# Editing a minibinder against a Coleophoma flavin reductase-like protein

The surface covered by the binder was a patchwork of loops, strand segments and helices on a flavin reductase-like domain-containing protein from Coleophoma. It offered nonpolar side chains for packing, interspersed with arginines, hydroxyl groups and backbone available for hydrogen bonding.

Target sequence: MRKLPHSVVVLTTTQQPTSSAPQPIRRGMTLSSFTTLTLTPNPIVTFNIRRPSLTLSALRSSPSHRFNIQVLNANPLGAQIADAFTRGNKDGDPFQALMQRQADSLEIVEQEGEGLIFRSEGVKRTLGCKILGQGKGFVDVGDHVVVMAEVVDIYEPFGDAGMDNGSQGVRGLAYVDGGYI

Starting sequence of the 67-residue binder: MLVNILGTKVYGATKEELKEKLKEIFINEPGSALESLLIAIDNEDDNGEYEAKYDEEKDEFILKKIK

Computed backbone of the complex, before any changes:
Amino acid sequence: MRKLPHSVVVLTTTQQPTSSAPQPIRRGMTLSSFTTLTLTPNPIVTFNIRRPSLTLSALRSSPSHRFNIQVLNANPLGAQIADAFTRGNKDGDPFQALMQRQADSLEIVEQEGEGLIFRSEGVKRTLGCKILGQGKGFVDVGDHVVVMAEVVDIYEPFGDAGMDNGSQGVRGLAYVDGGYI
Amino acid sequence: MLVNILGTKVYGATKEELKEKLKEIFINEPGSALESLLIAIDNEDDNGEYEAKYDEEKDEFILKKIK
């Protein structure tokens, strides 16, 4: 049974190549626990990942400590994006399956080593995030890990013409109407 | 059957129970790595203790019996 509407995001990251694994691996995870922790002095976001998780392992081992959040619109395209990153889909590469399914409406732009930017009417914006340092980025709580990260970039695929994104930096995530990110 | 995976122990009284628990845990992480683990579990005895090691080259889990 469908529950009350709530914000849904997809965490995306790239597991970086190693000497034993020279190909990067794209990982994505649908989150329902994503929220803004604080707005000042910098926007901090948090979410939970249940262990075990390859995505969590990729975040912990990432040299850059970077990942992206695709903030979805409550429309059919956004719902399909969220569904692509659930176990309800068949085996195979969820990124490939999604791009085939939405070939005319979704473009995925690869950001070197950090994750992906989804350009779609199903995506409200993409947040570039950096996991907090000094042991603050991961907090173990039972069988979950709380992840905390700073929003360092905002990308809006159909926003204000992109020209107001000259720095590609944070643009006041702190005041997102409706609580959605 | 007990599987230690990425530092977390997951227990099932049968292979089927263990696999269902893993599917629930990975519910939002689709990909070939979980499938490889489920296949590997089917090929093992359901009364052992195992470690699931992630093979980065193949993007797969490999089960190794601890006992």

Nothing was measured experimentally: all structures and binding effects were computational predictions. Each mutant was compared with the parent sequence, meaning the best design at that point. All edits were made in the binder.

## L6→V

One would expect L6→V to bind far more weakly than the parent sequence. From its loop, L6 had packed against target P52, S53 and L54, whereas the mutant could not be placed reliably on the target. Valine is shorter and branches nearer the backbone, so it probably lacked the reach for this stretch.

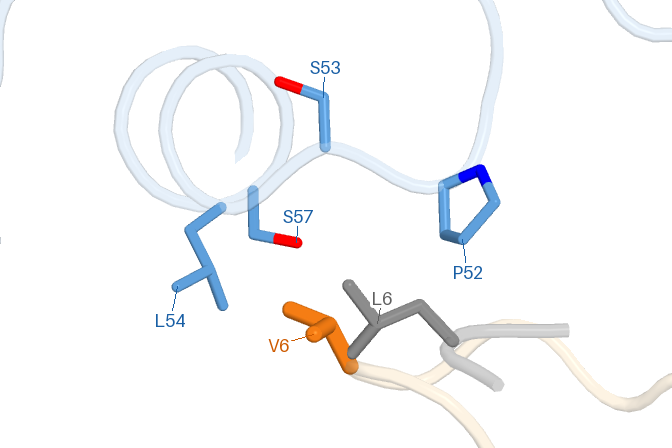
L6→V beside target P52, S53, L54 and S57, with the old side chain gray, the new one orange and target residues blue. Throughout, dashed lines are the polar contacts of just the one model drawn; the description keeps to bonds found in a majority of the models.

## K23→F/D59→L

Following K23→F/D59→L, the target was predicted to be bound much less well, with no dependable binding geometry. K23, in the first helix, had only grazed target R87. D59, in the fourth strand, had packed on target I25 and formed a salt bridge with target R27. Leucine cannot pair with that charge, a plausible cost, although the two edits were not separated.

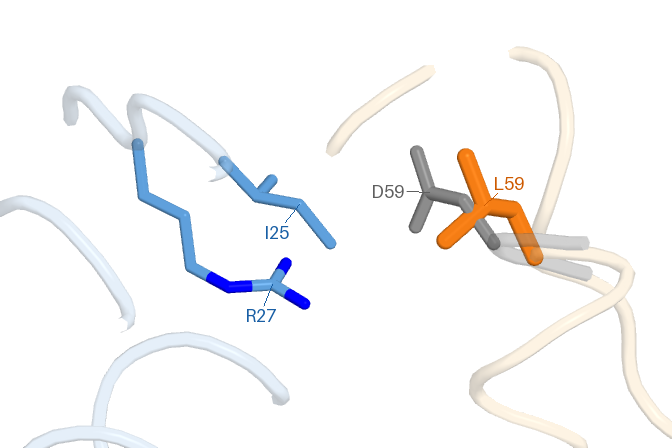
D59→L near target I25 and R27.

## G31→N

With G31→N in place, the binder was predicted to outperform the parent sequence, and the edit was carried forward. The loop glycine had brushed target G92; asparagine also lightly touched target R27 and L54. Nearby, binder N28 gained a backbone-to-backbone hydrogen bond with target T30, and binder E29 gained packing on target L54 and T55. The benefit may therefore have come from a better-seated loop.

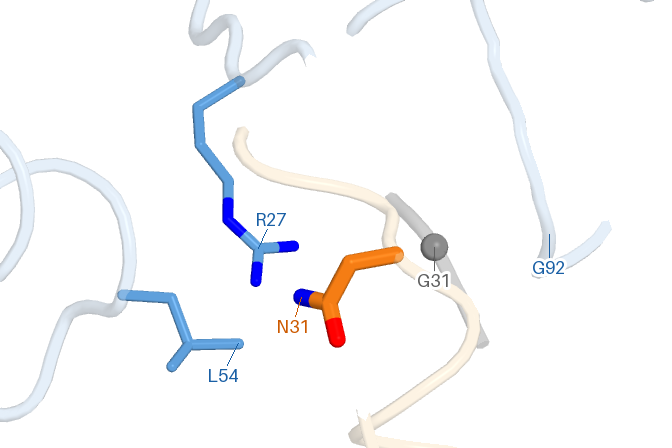
G31→N with target R27, L54 and G92.

## I25→W/P30→V

Between I25→W/P30→V and the parent sequence, the computed advantage lay heavily with the parent. I25, in the first helix, had rested on target P52, and loop residue P30 on target F85 and P94. The mutant's position was uncertain. Tryptophan may have been too bulky, or the loop may have needed proline's rigidity.

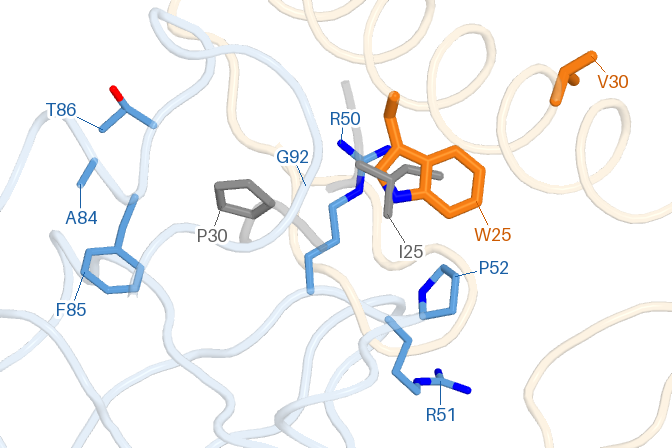
I25→W/P30→V laid onto the parent's pose, near target residues including P52, F85 and T86.

## T8→Y/N31→G

Under T8→Y/N31→G, interaction with the target was predicted to be strongly disfavoured, and no reliable complex emerged. T8, in the second strand, had packed on target P52, where a large aromatic ring might not fit. The return to glycine also undid the earlier gain at position 31, so tyrosine could not be blamed alone.

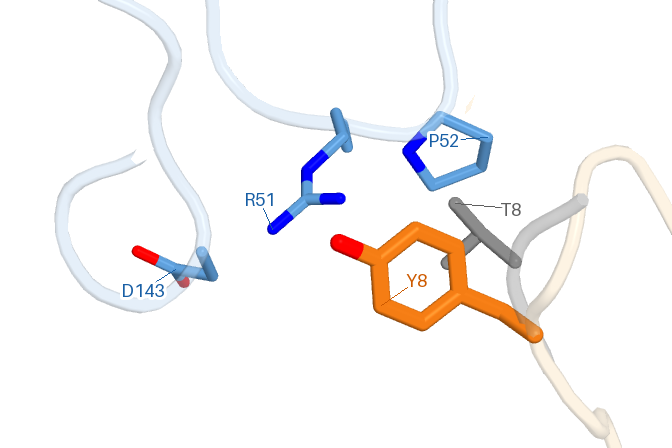
T8→Y beside target R51, P52 and D143.

## A33→D

One would expect far weaker binding from A33→D than from the parent sequence. A33, in the second helix, had made only glancing contact with target L54, yet the mutant lacked a credible docked arrangement. So light a contact explains little, but a larger, charged group may have been costly beside the leucine or within the helix.

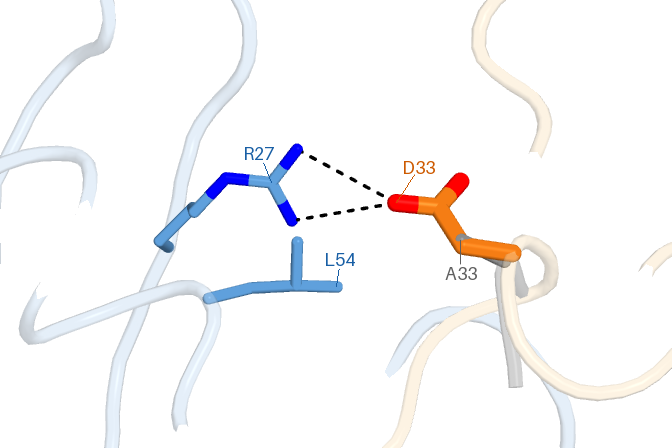
A33→D near target R27 and L54.

## E29→G/E56→Y

Following E29→G/E56→Y, predicted binding fell well below that of the parent sequence, and the binder's placement became unclear. Loop residue E29 had packed on target M29, S53, L54 and T55, hydrogen-bonding to S53, T55 and the backbone of L54 and T55. E56, in another loop, had merely packed on target A21. Removing the carboxylate at 29 seemed the likelier cause, though it was not tested alone.

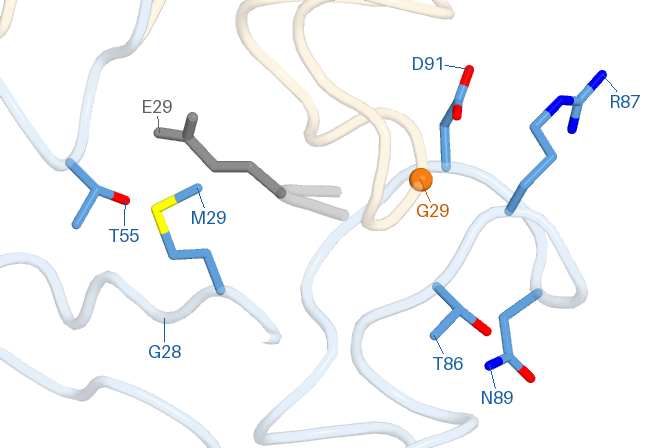
E29→G laid onto the parent's pose, with target residues including G28, M29 and T55.

## N28→Q/N31→G

With N28→Q/N31→G in place, the modelled binder fell far short of the parent sequence. Loop residue N28 had packed on target T30 and shared a backbone-to-backbone hydrogen bond with it. The longer glutamine packed on target M29 instead, while still bonding to the T30 backbone. Glycine at 31 brushed target G88, N89 and G92 but no longer R27 or L54. These modest shifts did not clearly account for so large a drop.

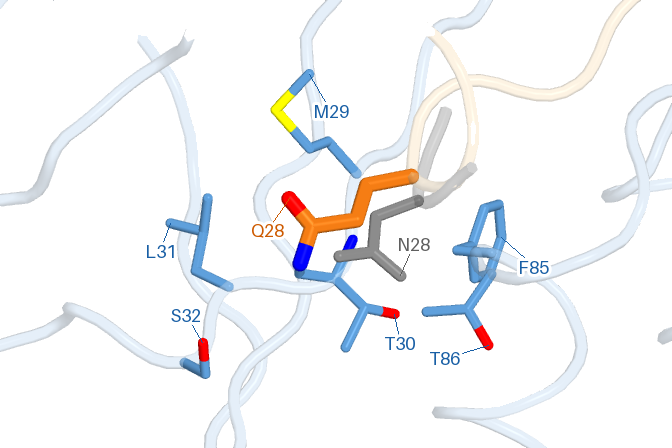
N28→Q among target residues including M29, T30 and L31.

## E29→D/E56→S

Against the parent sequence, E29→D/E56→S held a large predicted advantage, and both edits were carried forward. Aspartate preserved the hydrogen bonds to target S53, T55 and the L54 and T55 backbone. It still packed on M29 and S53, though no longer on L54 or T55. At 56, packing on target A21 gave way to a faint contact with target Q15.

Elsewhere, binder E57 moved from target S20 to T18, binder I5 left target P52, and binder N28 lost its backbone-to-backbone bond with target T30. The shorter acid may have held the same polar site with less flexibility, but the serine's contribution could not be separated.

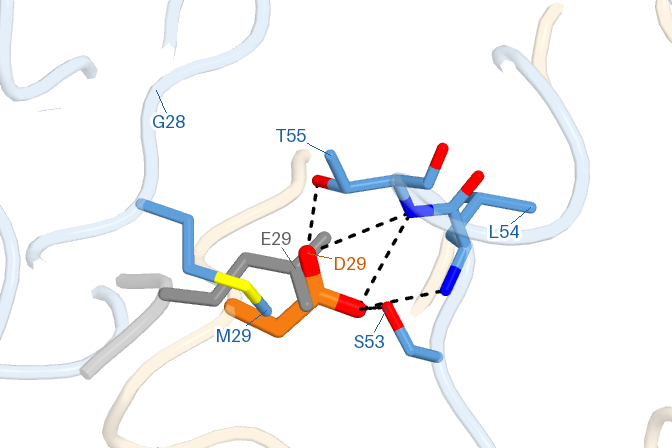
E29→D with target G28, M29, S53, L54 and T55.

## P30→I/S56→R

Under P30→I/S56→R, the computed interaction was heavily disfavoured, with no trustworthy orientation on the target. P30 had packed on target F85, G88 and P94, while S56 scarcely reached target Q15. Isoleucine keeps the nonpolar character but loses the ring that restrains the backbone, and arginine adds bulk and positive charge. Either could have been responsible.

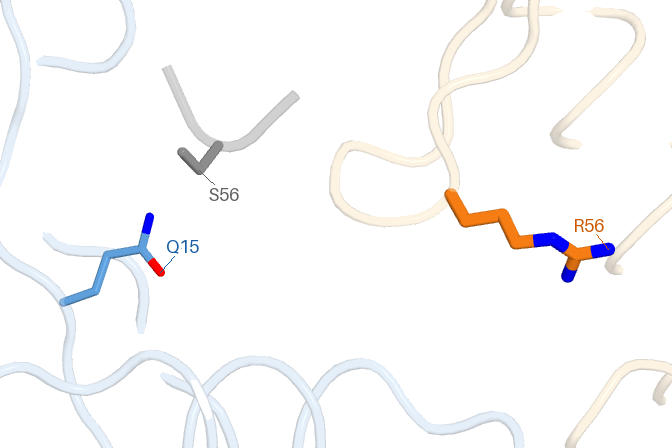
S56→R laid onto the parent's pose, beside target Q15.

## F26→M

One would expect F26→M to bind much more weakly than the parent sequence. F26, in the first helix, had packed on target P52, and the methionine mutant could not be docked with confidence. Aromatic rings pack well against proline, and a flexible chain was probably a poor substitute, either there or in supporting the binder's own fold.

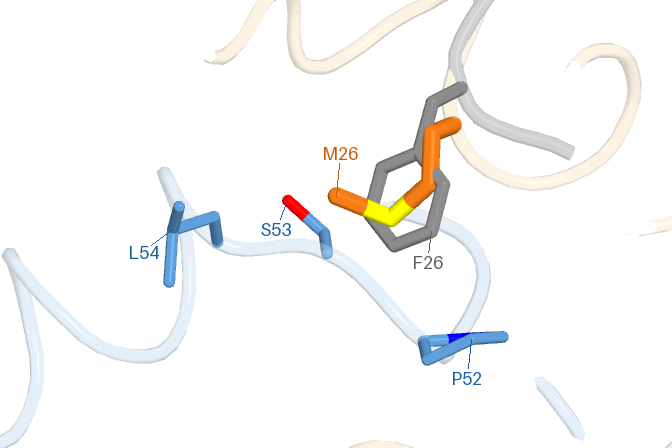
F26→M laid onto the parent's pose, near target P52, S53 and L54.

## I27→F/N31→H

Following I27→F/N31→H, the target was expected to be bound far less well. Phenylalanine kept loop residue I27's packing on target R87 and its backbone bonds to R87 and G88, adding contact with target T86. Histidine still packed on target L54 but lacked the bond that the N31 backbone made to target N89 in this parent.

Binder I5 and N28 recovered their earlier contacts with target P52 and T30. However, binder D29 lost its bond to the target T55 backbone, and binder E57 its packing on target T18. The larger rings may have displaced the loop, at a cost that extra packing did not repay.

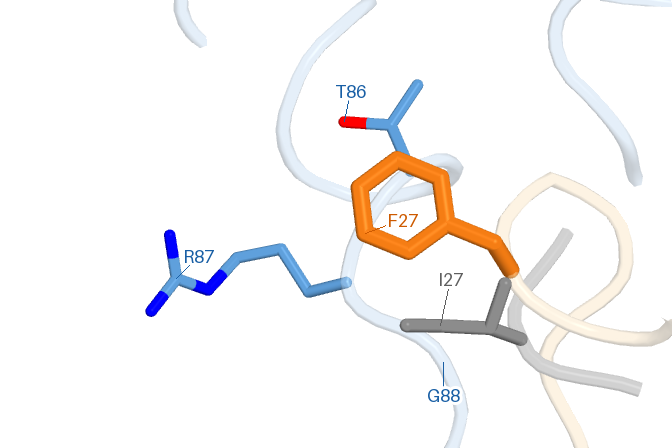
I27→F beside target T86, R87 and G88.

## D29→S/E57→M

With D29→S/E57→M in place, the binder was predicted to underperform the parent sequence by a wide margin, and its position was unresolved. Serine is shorter than aspartate and uncharged, so it probably could not sustain the hydrogen bonds around target S53 to T55. Loop residue E57 had packed on target T18 and bonded to it through its own backbone. Methionine could in principle do likewise, which pointed toward position 29 without isolating it.

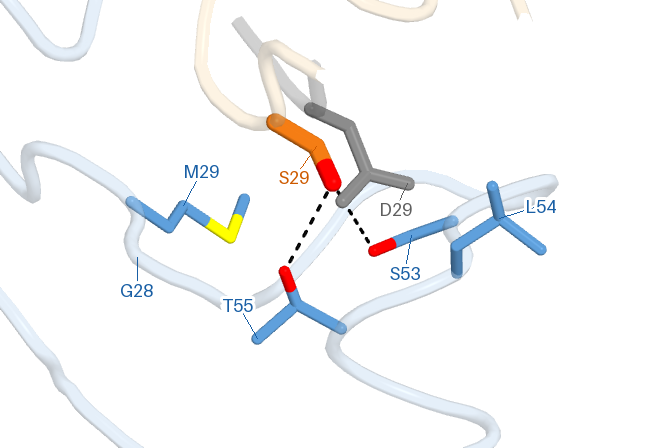
D29→S with target G28, M29, S53, L54 and T55.

## T8→W/P30→I

Set against T8→W/P30→I, the parent sequence had much the better predicted binding, and the mutant found no convincing placement. Tryptophan put a large ring where T8 had met target P52, and isoleucine replaced the proline lying on target F85, G88 and P94. Crowding and a looser loop were both plausible, but neither position was ever edited alone.

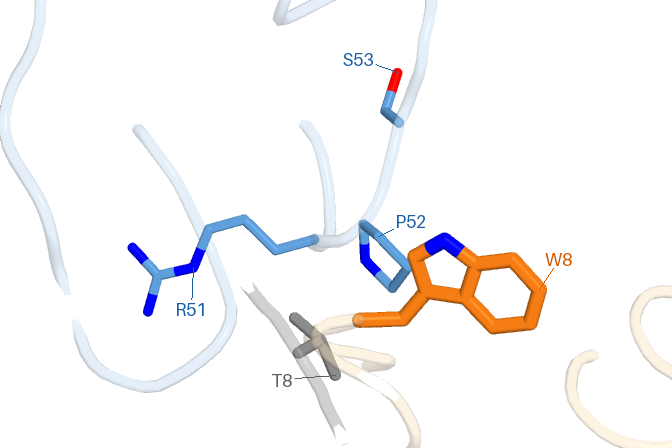
T8→W laid onto the parent's pose, near target R51, P52 and S53.

## N31→L/K58→R

Under N31→L/K58→R, binding was predicted to be markedly disfavoured. Leucine packed on target N89 and G92, giving up N31's packing on L54 and its backbone bond to N89. Arginine, like the loop lysine before it, only skimmed target S20. Binder I27 exchanged its backbone bonds to target R87 and G88 for bonds to N89, binder N28 gained packing on target M29, and binder D29 lost its bond to target S53. This suggested a shifted loop, more plausibly from the leucine, although the edits came together.

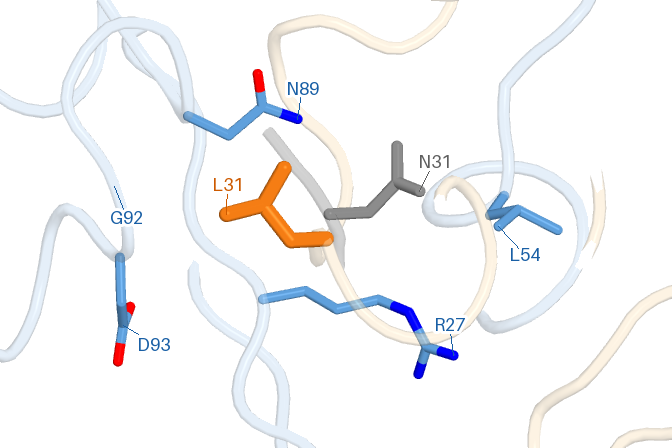
N31→L among target residues including L54, N89 and G92.

## The resulting design and the target's preferences

The best design carried E29→D/G31→N/E56→S. It was predicted to bind far better than the starting design, with a confidently modelled interface.

Final sequence: MLVNILGTKVYGATKEELKEKLKEIFINDPNSALESLLIAIDNEDDNGEYEAKYDSEKDEFILKKIK

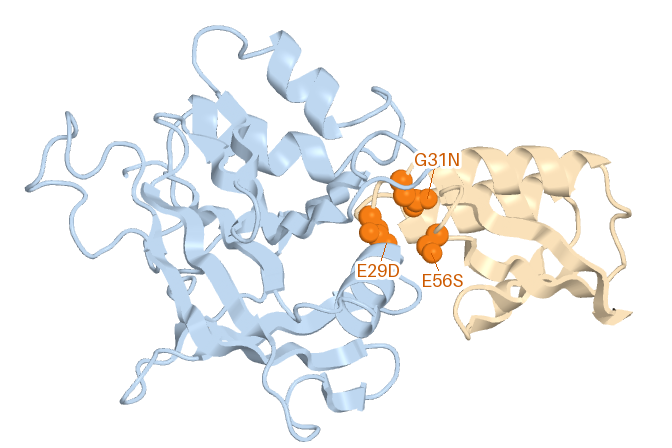
The final complex, with the target pale blue, the binder pale orange and side chains differing from the start as orange spheres.

The predictions favoured a binder anchored by its loop at positions 27 to 31. This meant an acid at 29, with aspartate in the best design, to accept hydrogen bonds from target S53 to T55. It also meant proline at 30 against target F85 and P94, and asparagine at 31 beside target L54 and N89. The backbone of binder I27 paired with target R87 and G88.

Around this loop, the models favoured nonpolar cover for target P52 and L54. Binder L6, T8, I25 and F26 surrounded the proline, and binder L6, Y54 and F61 met the leucine. Single edits supported a full-length leucine at 6, an aromatic ring at 26 and a small, uncharged residue at 33. Polar contacts completed the interface: binder D59 and Y54 with target R27, binder E35 with target N89, and binder E57 with target T18, alongside a small serine at binder position 56.

The predictions argued against valine at 6, methionine at 26 and aspartate at 33. Less certainly, because the evidence came from paired edits, they discouraged large rings at 8, 25 and 27, replacing N28, P30 or N31, and removing the acid at 29 or 59.